Student: What is the target?

Tutor: Barrier-to-autointegration factor, a small DNA-binding protein, from Ridgeia piscesae.

Student: The target sequence is MTSPPKEKAPVETNETSPSVIKFMEFVKEPMDGKPVDTLPGINRVLGSRLRRQGYGRATSLLGKFMVMDKDRYSFVRWLAEQTGASSQQALECFKCLDAWSSAFM

The starting binder is a nanobody, numbered sequentially along its chain: QVQLQESGGGLVQAGGSLRVSCAASGRTRGILVVAWFRQAPGKEREFLAAMIWDIAVTYGDSVRGRFTISRDYAKNSVDLQLDGLRPEDTAVYYCAARRVPSLSDTEGDYAYWGQGTQVTVSS

A model of the two together, with the target as the first chain:
Amino acid sequence: MTSPPKEKAPVETNETSPSVIKFMEFVKEPMDGKPVDTLPGINRVLGSRLRRQGYGRATSLLGKFMVMDKDRYSFVRWLAEQTGASSQQALECFKCLDAWSSAFM
Amino acid sequence: QVQLQESGGGLVQAGGSLRVSCAASGRTRGILVVAWFRQAPGKEREFLAAMIWDIAVTYGDSVRGRFTISRDYAKNSVDLQLDGLRPEDTAVYYCAARRVPSLSDTEGDYAYWGQGTQVTVSS
Repeated sequence: MTSPPKEKAPVETNETSPSVIKFMEFVKEPMDGKPVDTLPGINRVLGSRLRRQGYGRATSLLGKFMVMDKDRYSFVRWLAEQTGASSQQALECFKCLDAWSSAFM
Repeated sequence: QVQLQESGGGLVQAGGSLRVSCAASGRTRGILVVAWFRQAPGKEREFLAAMIWDIAVTYGDSVRGRFTISRDYAKNSVDLQLDGLRPEDTAVYYCAARRVPSLSDTEGDYAYWGQGTQVTVSS
């Protein structure tokens, strides 16, 4: 008997999934000056909203992630409130920052 | 200097279930991909599943639908749930890891290996 939705098994995907490709491309190298919409979960519309609010680079979101002590709930809620991101979009972004920070920091 | 340790192997009757776990220790910074392989006597090592962080997984064709890879945050482990076990699943189950952040079904792409845990499925 599987548990309610709080159990988070990753969905099987292939290399053609856009969000997985975006994740792999982001985490393979230092962040540098990458635009915010290079992060998984951040499409052109959300990126535009973030840029208007001063969050034009991925490092700006890393900053928020770090200030929130890498807390999933706080970051996901903040991103949704700032941009209208769906829970899935915000979680994809969070997971990428989490993995990147594990790899490079 | 990464150490992988498998646990959870044992003897189980056909149709049963077992959960094997992979714990990593040492210099684990940058290890985003963990995979499970198995090797039965006299056979080549077979890819079972791989997971990149907690984002995406892939499965070998022979086990898709029966085996499930997942991350257990409480144990800090990557687990493989083995359901619907058959005698043909009898093997040593190996955990492997790599620092390149991409999924792979190829054993040569993995730099770090555990010592394996025996799973034996009786009729």

Where does it sit?

Tutor: Against target helices bearing F23, M24, V27, K95, D98 and A99, and a loop around P10 to T13. All structures and binding changes here are computed, not measured.

Student: Is M51→V, in the binder's CDR2, harmful or helpful?

Tutor: Neither, the predictions suggest, so the starting design stays. Methionine rests on target P10, while the shorter valine finds no steady partner, and binder Y59 loses a backbone hydrogen bond to target E12. Both contacts seem dispensable here.

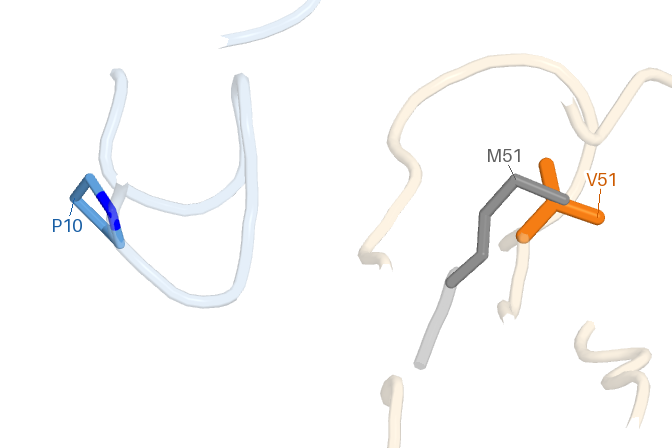
M51→V near target P10, with the old side chain gray, the new one orange and target residues blue. Here and below, any dashes link polar atoms that lie close in one sampled model; the text goes by what most predictions agree on, which may be fewer bonds.

Student: Summarise the consequence of I52→V + D54→R + I55→L + S102→A.

Tutor: Greatly reduced predicted binding, with no reliable pose. Binder I52 and I55 originally flank target F23, D54 pairs with target R72, and S102 in CDR3 grazes target M24. Putting arginine beside target R72 and K95 could cause repulsion, but no single substitution can be blamed.

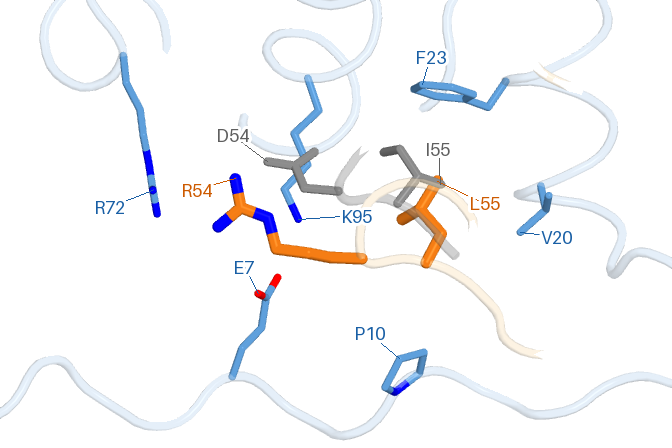
I55→L and D54→R near target F23, R72 and K95.

Student: Does A56→I, in CDR2, enhance binding?

Tutor: No, predicted binding falls sharply. Alanine lies against target V20, and the mutant has no dependable pose. A branched side chain may fit poorly in this arrangement.

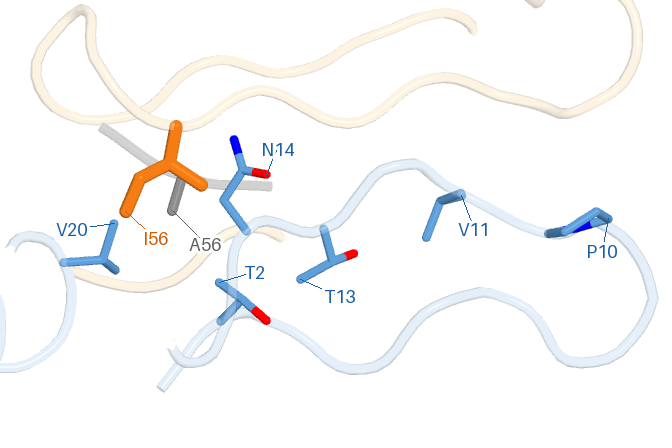
A56→I near target V11, T13 and V20.

Student: Is A56→M harmful or helpful?

Tutor: Harmful, by prediction. Flexible methionine reaches beyond V20 to target V11, T13 and M24. However, binder W53 loses its hydrogen bond to target D98, and binder D54 nears the like-charged target E7. The extra packing seems to come at the neighbours' expense.

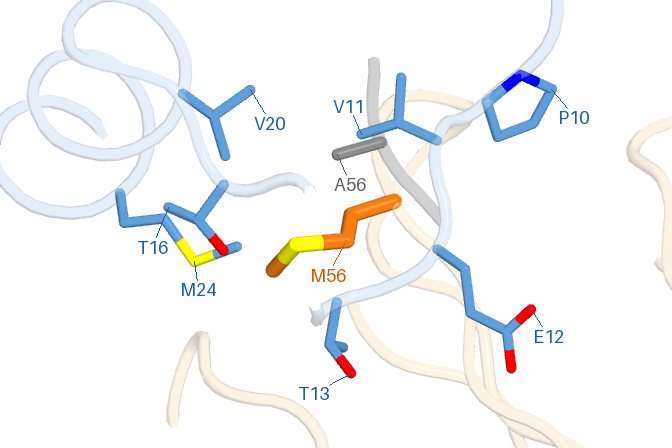
A56→M near target V11, T13, V20 and M24.

Student: What is the consequence of D54→G?

Tutor: Much weaker predicted binding, and no trustworthy pose. The aspartate forms a salt bridge with target R72 and lies against target K95, with a backbone hydrogen bond there. Glycine removes the charge and may also loosen CDR2.

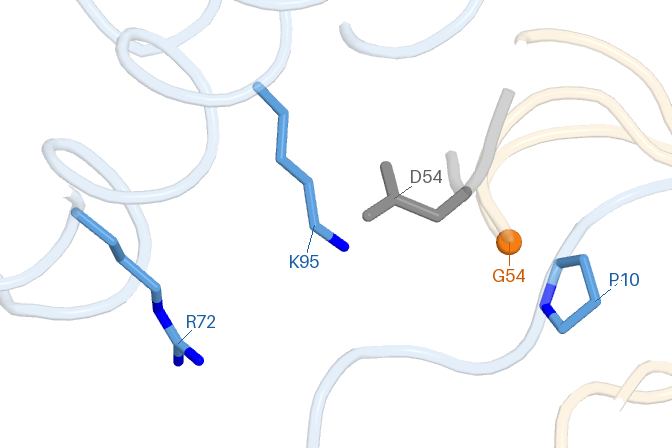
D54→G near target R72 and K95.

Student: Does G30→R + A56→T + V57→I + Y59→D enhance binding?

Tutor: No, it is predicted to be far weaker, with no clear pose. Binder G30 in CDR1 originally brushes target S102 and A103, A56 meets target V20, and V57 and Y59 run along the target loop at E12. Aspartate might repel that glutamate, though the substitutions cannot be separated.

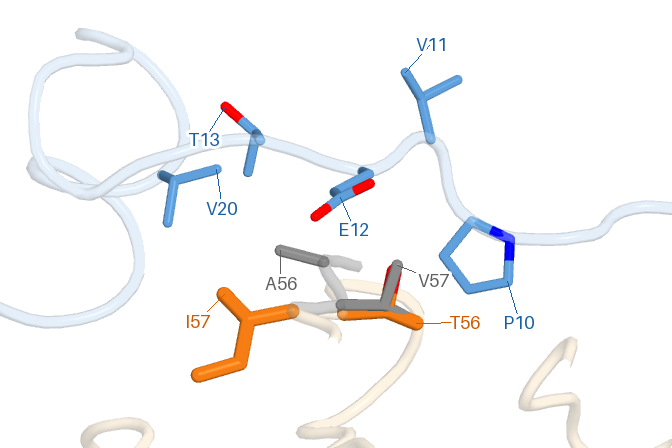
V57→I and A56→T, laid onto the earlier design's pose, near target P10, E12, T13 and V20.

Student: Is P101→L, in CDR3, harmful or helpful?

Tutor: Neither, as modelled, so we keep proline. It touches target V27 and K28, whereas leucine covers F23, M24 and V27. Binder G30 gains hydrogen bonds to target S102, but binder W53 loses its bond to target D98. Gains and losses seem to cancel.

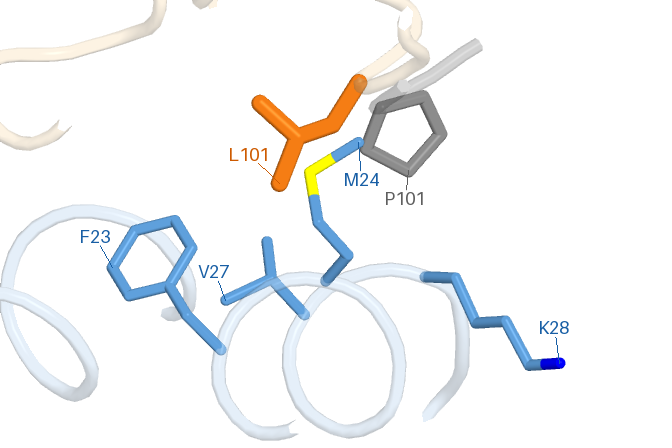
P101→L near target F23, M24, V27 and K28.

Student: Summarise the effect of W53→Y, in CDR2.

Tutor: Enhanced predicted binding, making this the best design so far. Tryptophan lies on target D98, A99 and S102. Tyrosine keeps the hydrogen bond to D98 and sits among F23, K95, D98 and A99, while binder D54 switches its salt bridge from target R72 to K95. The smaller ring may fit better between the helices.

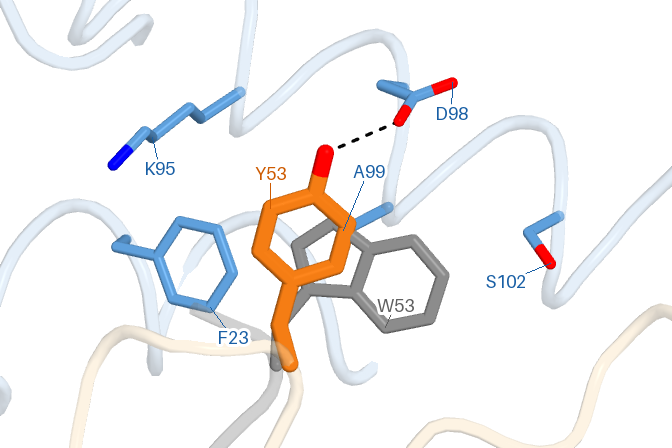
W53→Y near target F23, K95, D98 and A99.

Student: With Y53 in place, does A56→F enhance binding?

Tutor: No, predicted binding drops steeply. Alanine only skims the target, while phenylalanine contacts its T13, S19, V20 and F23. Binder L32 leaves target A99 and binder I55 leaves target V20, so the ring may displace its neighbours in this design.

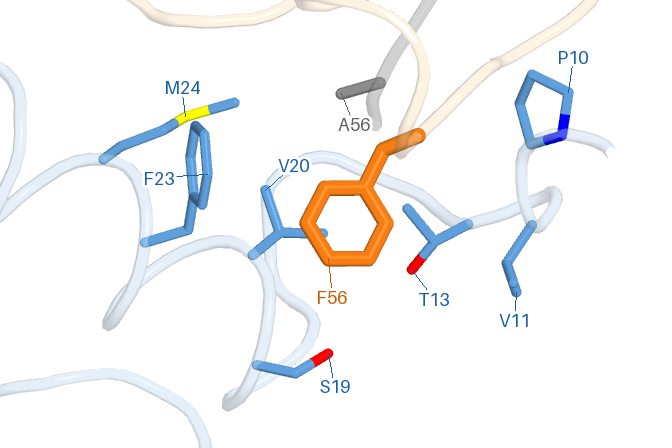
A56→F near target T13, S19, V20 and F23.

Student: Is T58→S, in CDR2, harmful or helpful?

Tutor: Harmful, the prediction says. Both residues make only glancing contact with target E12 and T13, so the contacts do not explain it.

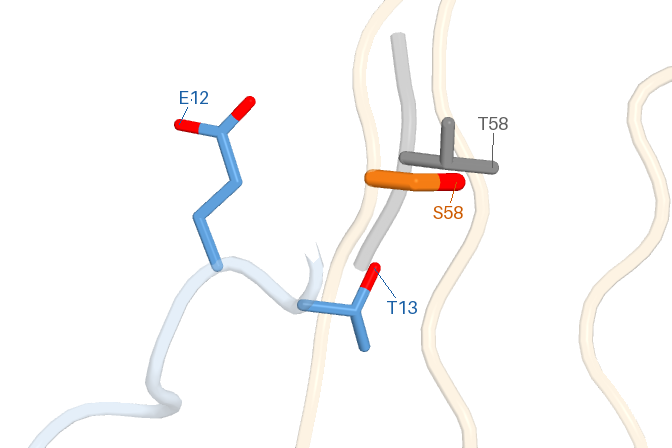
T58→S near target E12 and T13.

Student: What follows from Y53→E?

Tutor: Greatly reduced predicted binding. Tyrosine's packing and hydrogen bond vanish, leaving a faint touch on target A99. Glutamate cannot replace the ring, and its charge is probably unwelcome beside target D98.

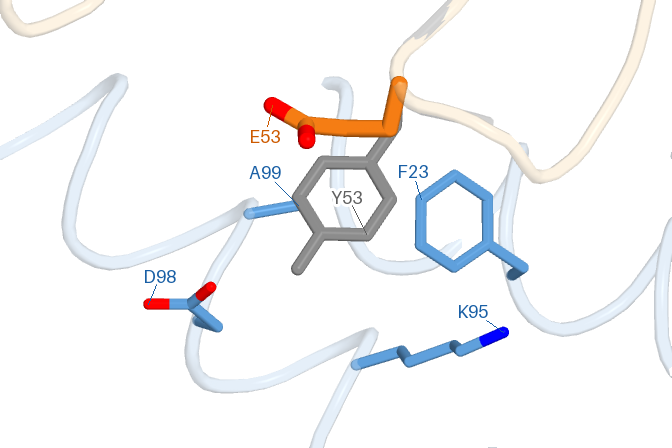
Y53→E near target F23, K95, D98 and A99.

Student: Does L32→I + V57→A + T58→I + L103→E enhance binding?

Tutor: Yes, by prediction, and all four carry forward in the best design so far. The pose shifts. Binder position 32, in CDR1, trades target A99 and A103 for the hydrophobic M24 and V27, and binder V33 joins it on M24. A57 gives up valine's hold on the target loop, I58 only grazes it, and E103 in CDR3 has no steady partner. Better helix packing may be responsible, but no substitution earns the credit alone.

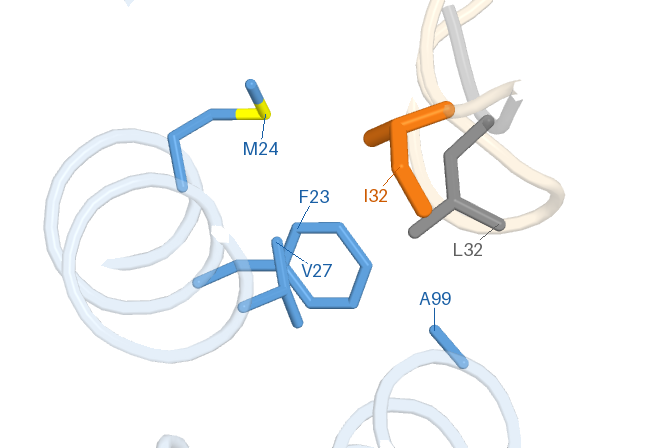
L32→I near target M24, V27 and A99, with the old binder laid onto the new pose.

Student: Is I52→L, in CDR2, harmful or helpful?

Tutor: Harmful, as computed. Isoleucine contacts target V20 and F23, and leucine contacts F23 and M24 in a shifted pose. Binder I32 and V33 lose M24, and binder R29 approaches the like-charged target K70. The branching position seems to matter for how the binder seats.

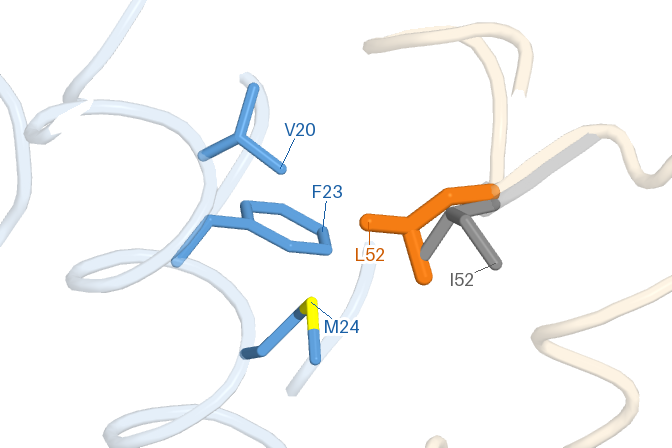
I52→L near target V20, F23 and M24, with the old binder laid onto the new pose.

Student: Summarise the consequence of V100→I, in CDR3.

Tutor: Reduced predicted binding. Valine sits on target V27 and K28. Isoleucine keeps K28 but exchanges V27 for F104, while binder I32 moves from target M24 to A99. The added carbon may push the binder off that hydrophobic patch.

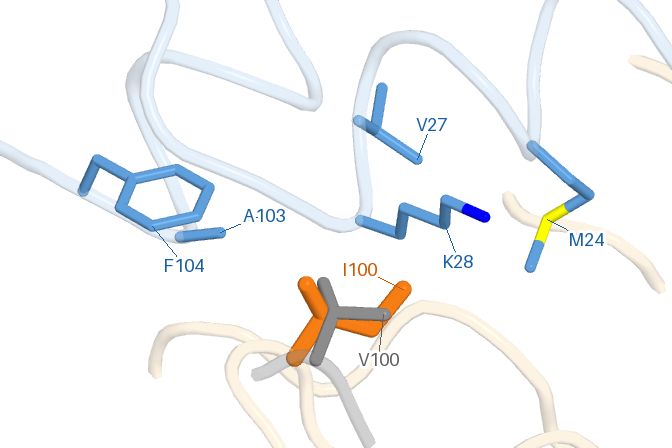
V100→I near target V27, K28 and F104.

Student: Does Y53→I + I58→S + Y59→W + Y110→M enhance binding?

Tutor: No, predicted binding is far poorer, with no reliable pose. Binder I58, Y59 and Y110 have only fleeting contacts to lose, whereas Y53 lies on target F23 and A99 and hydrogen bonds to D98. Its loss is the likeliest cause, though this mutant does not isolate it.

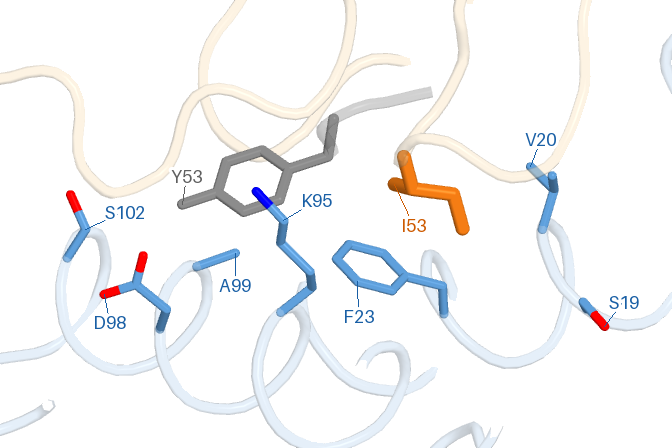
Y53→I near target F23, D98 and A99.

Student: Is I55→F, in CDR2, harmful or helpful?

Tutor: Helpful in the prediction, and it joins the best design so far. Isoleucine touches target V20, F23 and K95. Phenylalanine keeps those and adds S19, P40 and E92, while binder Y53 regains its packing on target D98. The broad ring probably fills this space more completely.

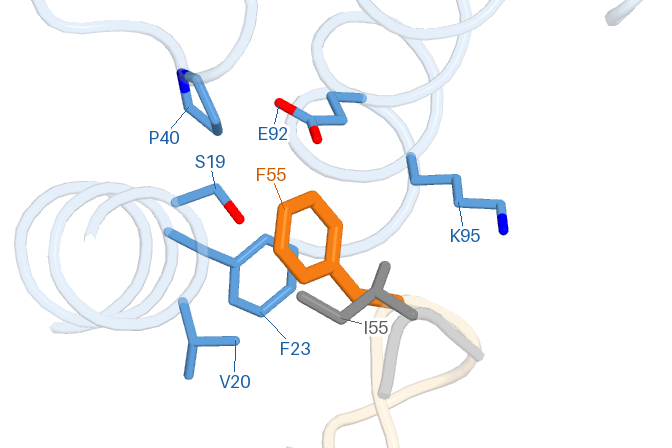
I55→F near target S19, V20, F23, P40, E92 and K95.

Student: What is the consequence of A56→F in this design?

Tutor: Enhanced predicted binding, so it is kept. Alanine only brushes target V20, whereas the ring spans V11, T13, S19, V20 and F23. The pose shifts: binder F55 leaves target S19 and V20 and forms a backbone hydrogen bond with V11, and binder D54 recovers its salt bridge to target K95. The same substitution fared badly earlier, so the intervening changes presumably let the interface accommodate it.

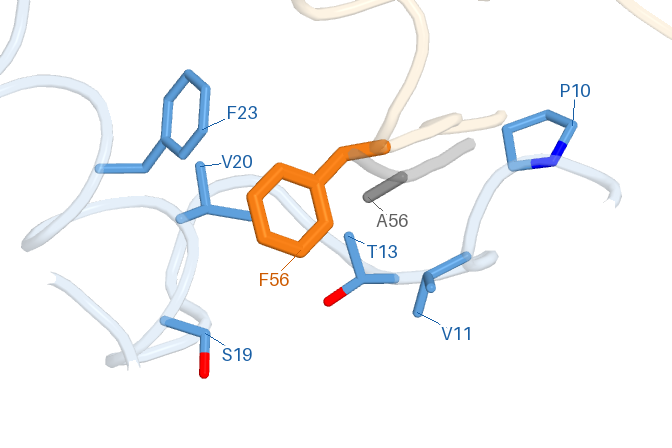
A56→F near target V11, T13, S19, V20 and F23.

Student: Does Y53→F enhance binding?

Tutor: No, predicted binding falls greatly. Tyrosine hydrogen bonds to both the side chain and backbone of target D98. Phenylalanine still packs, on target F23 and A99, but makes neither bond. Only the hydroxyl is removed, which strongly suggests it anchors this position.

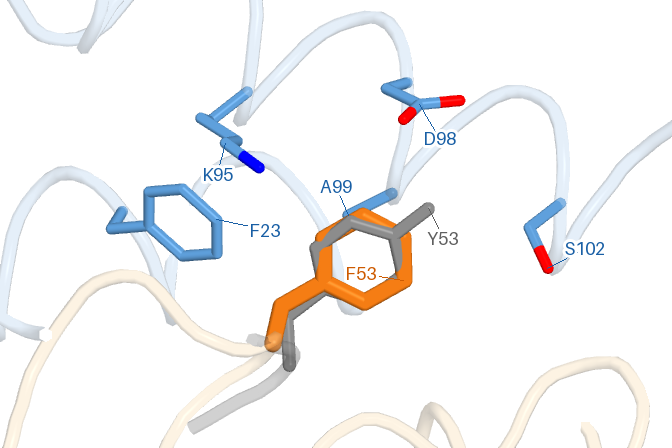
Y53→F near target F23, D98 and A99.

Student: Which design is best overall?

Tutor: The one carrying L32→I + W53→Y + I55→F + A56→F + V57→A + T58→I + L103→E. It has a confidently modelled interface and is predicted to bind far better than the start.

Its sequence is QVQLQESGGGLVQAGGSLRVSCAASGRTRGIIVVAWFRQAPGKEREFLAAMIYDFFAIYGDSVRGRFTISRDYAKNSVDLQLDGLRPEDTAVYYCAARRVPSESDTEGDYAYWGQGTQVTVSS

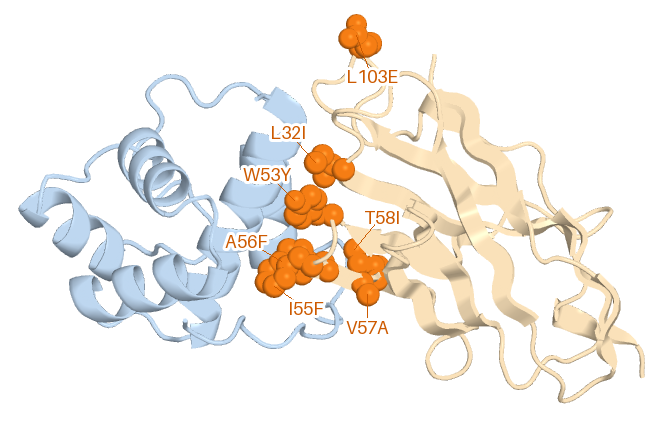
The final complex, with the target pale blue, the binder pale orange and side chains that differ from the start as orange spheres.

Student: What does this target want from a binder?

Tutor: The predictions favor an interface carried by CDR2. Binder position 53 wants a ring that can hydrogen bond to target D98, with tyrosine the best tried. Position 54 favors aspartate, near target K95. Phenylalanine suits 55, against target L91, E92 and K95. It also suits 56, between the target loop and V20 and F23, though bulk there helps only after other positions have changed.

Around this core, the final model places binder I32, V33 and I52 on target M24, and V100 on target V27, K28 and F104. The backbone of binder 55 and 57 pairs with the target loop, while binder R29 hydrogen bonds to the target's C-terminal backbone.

The predictions argue against losing the hydrogen bond donor at binder 53 or putting an acid there, against glycine at 54, and against assuming that mild swaps at 52, 58 or 100 are harmless. They favor an added contact when the neighbouring anchors survive it.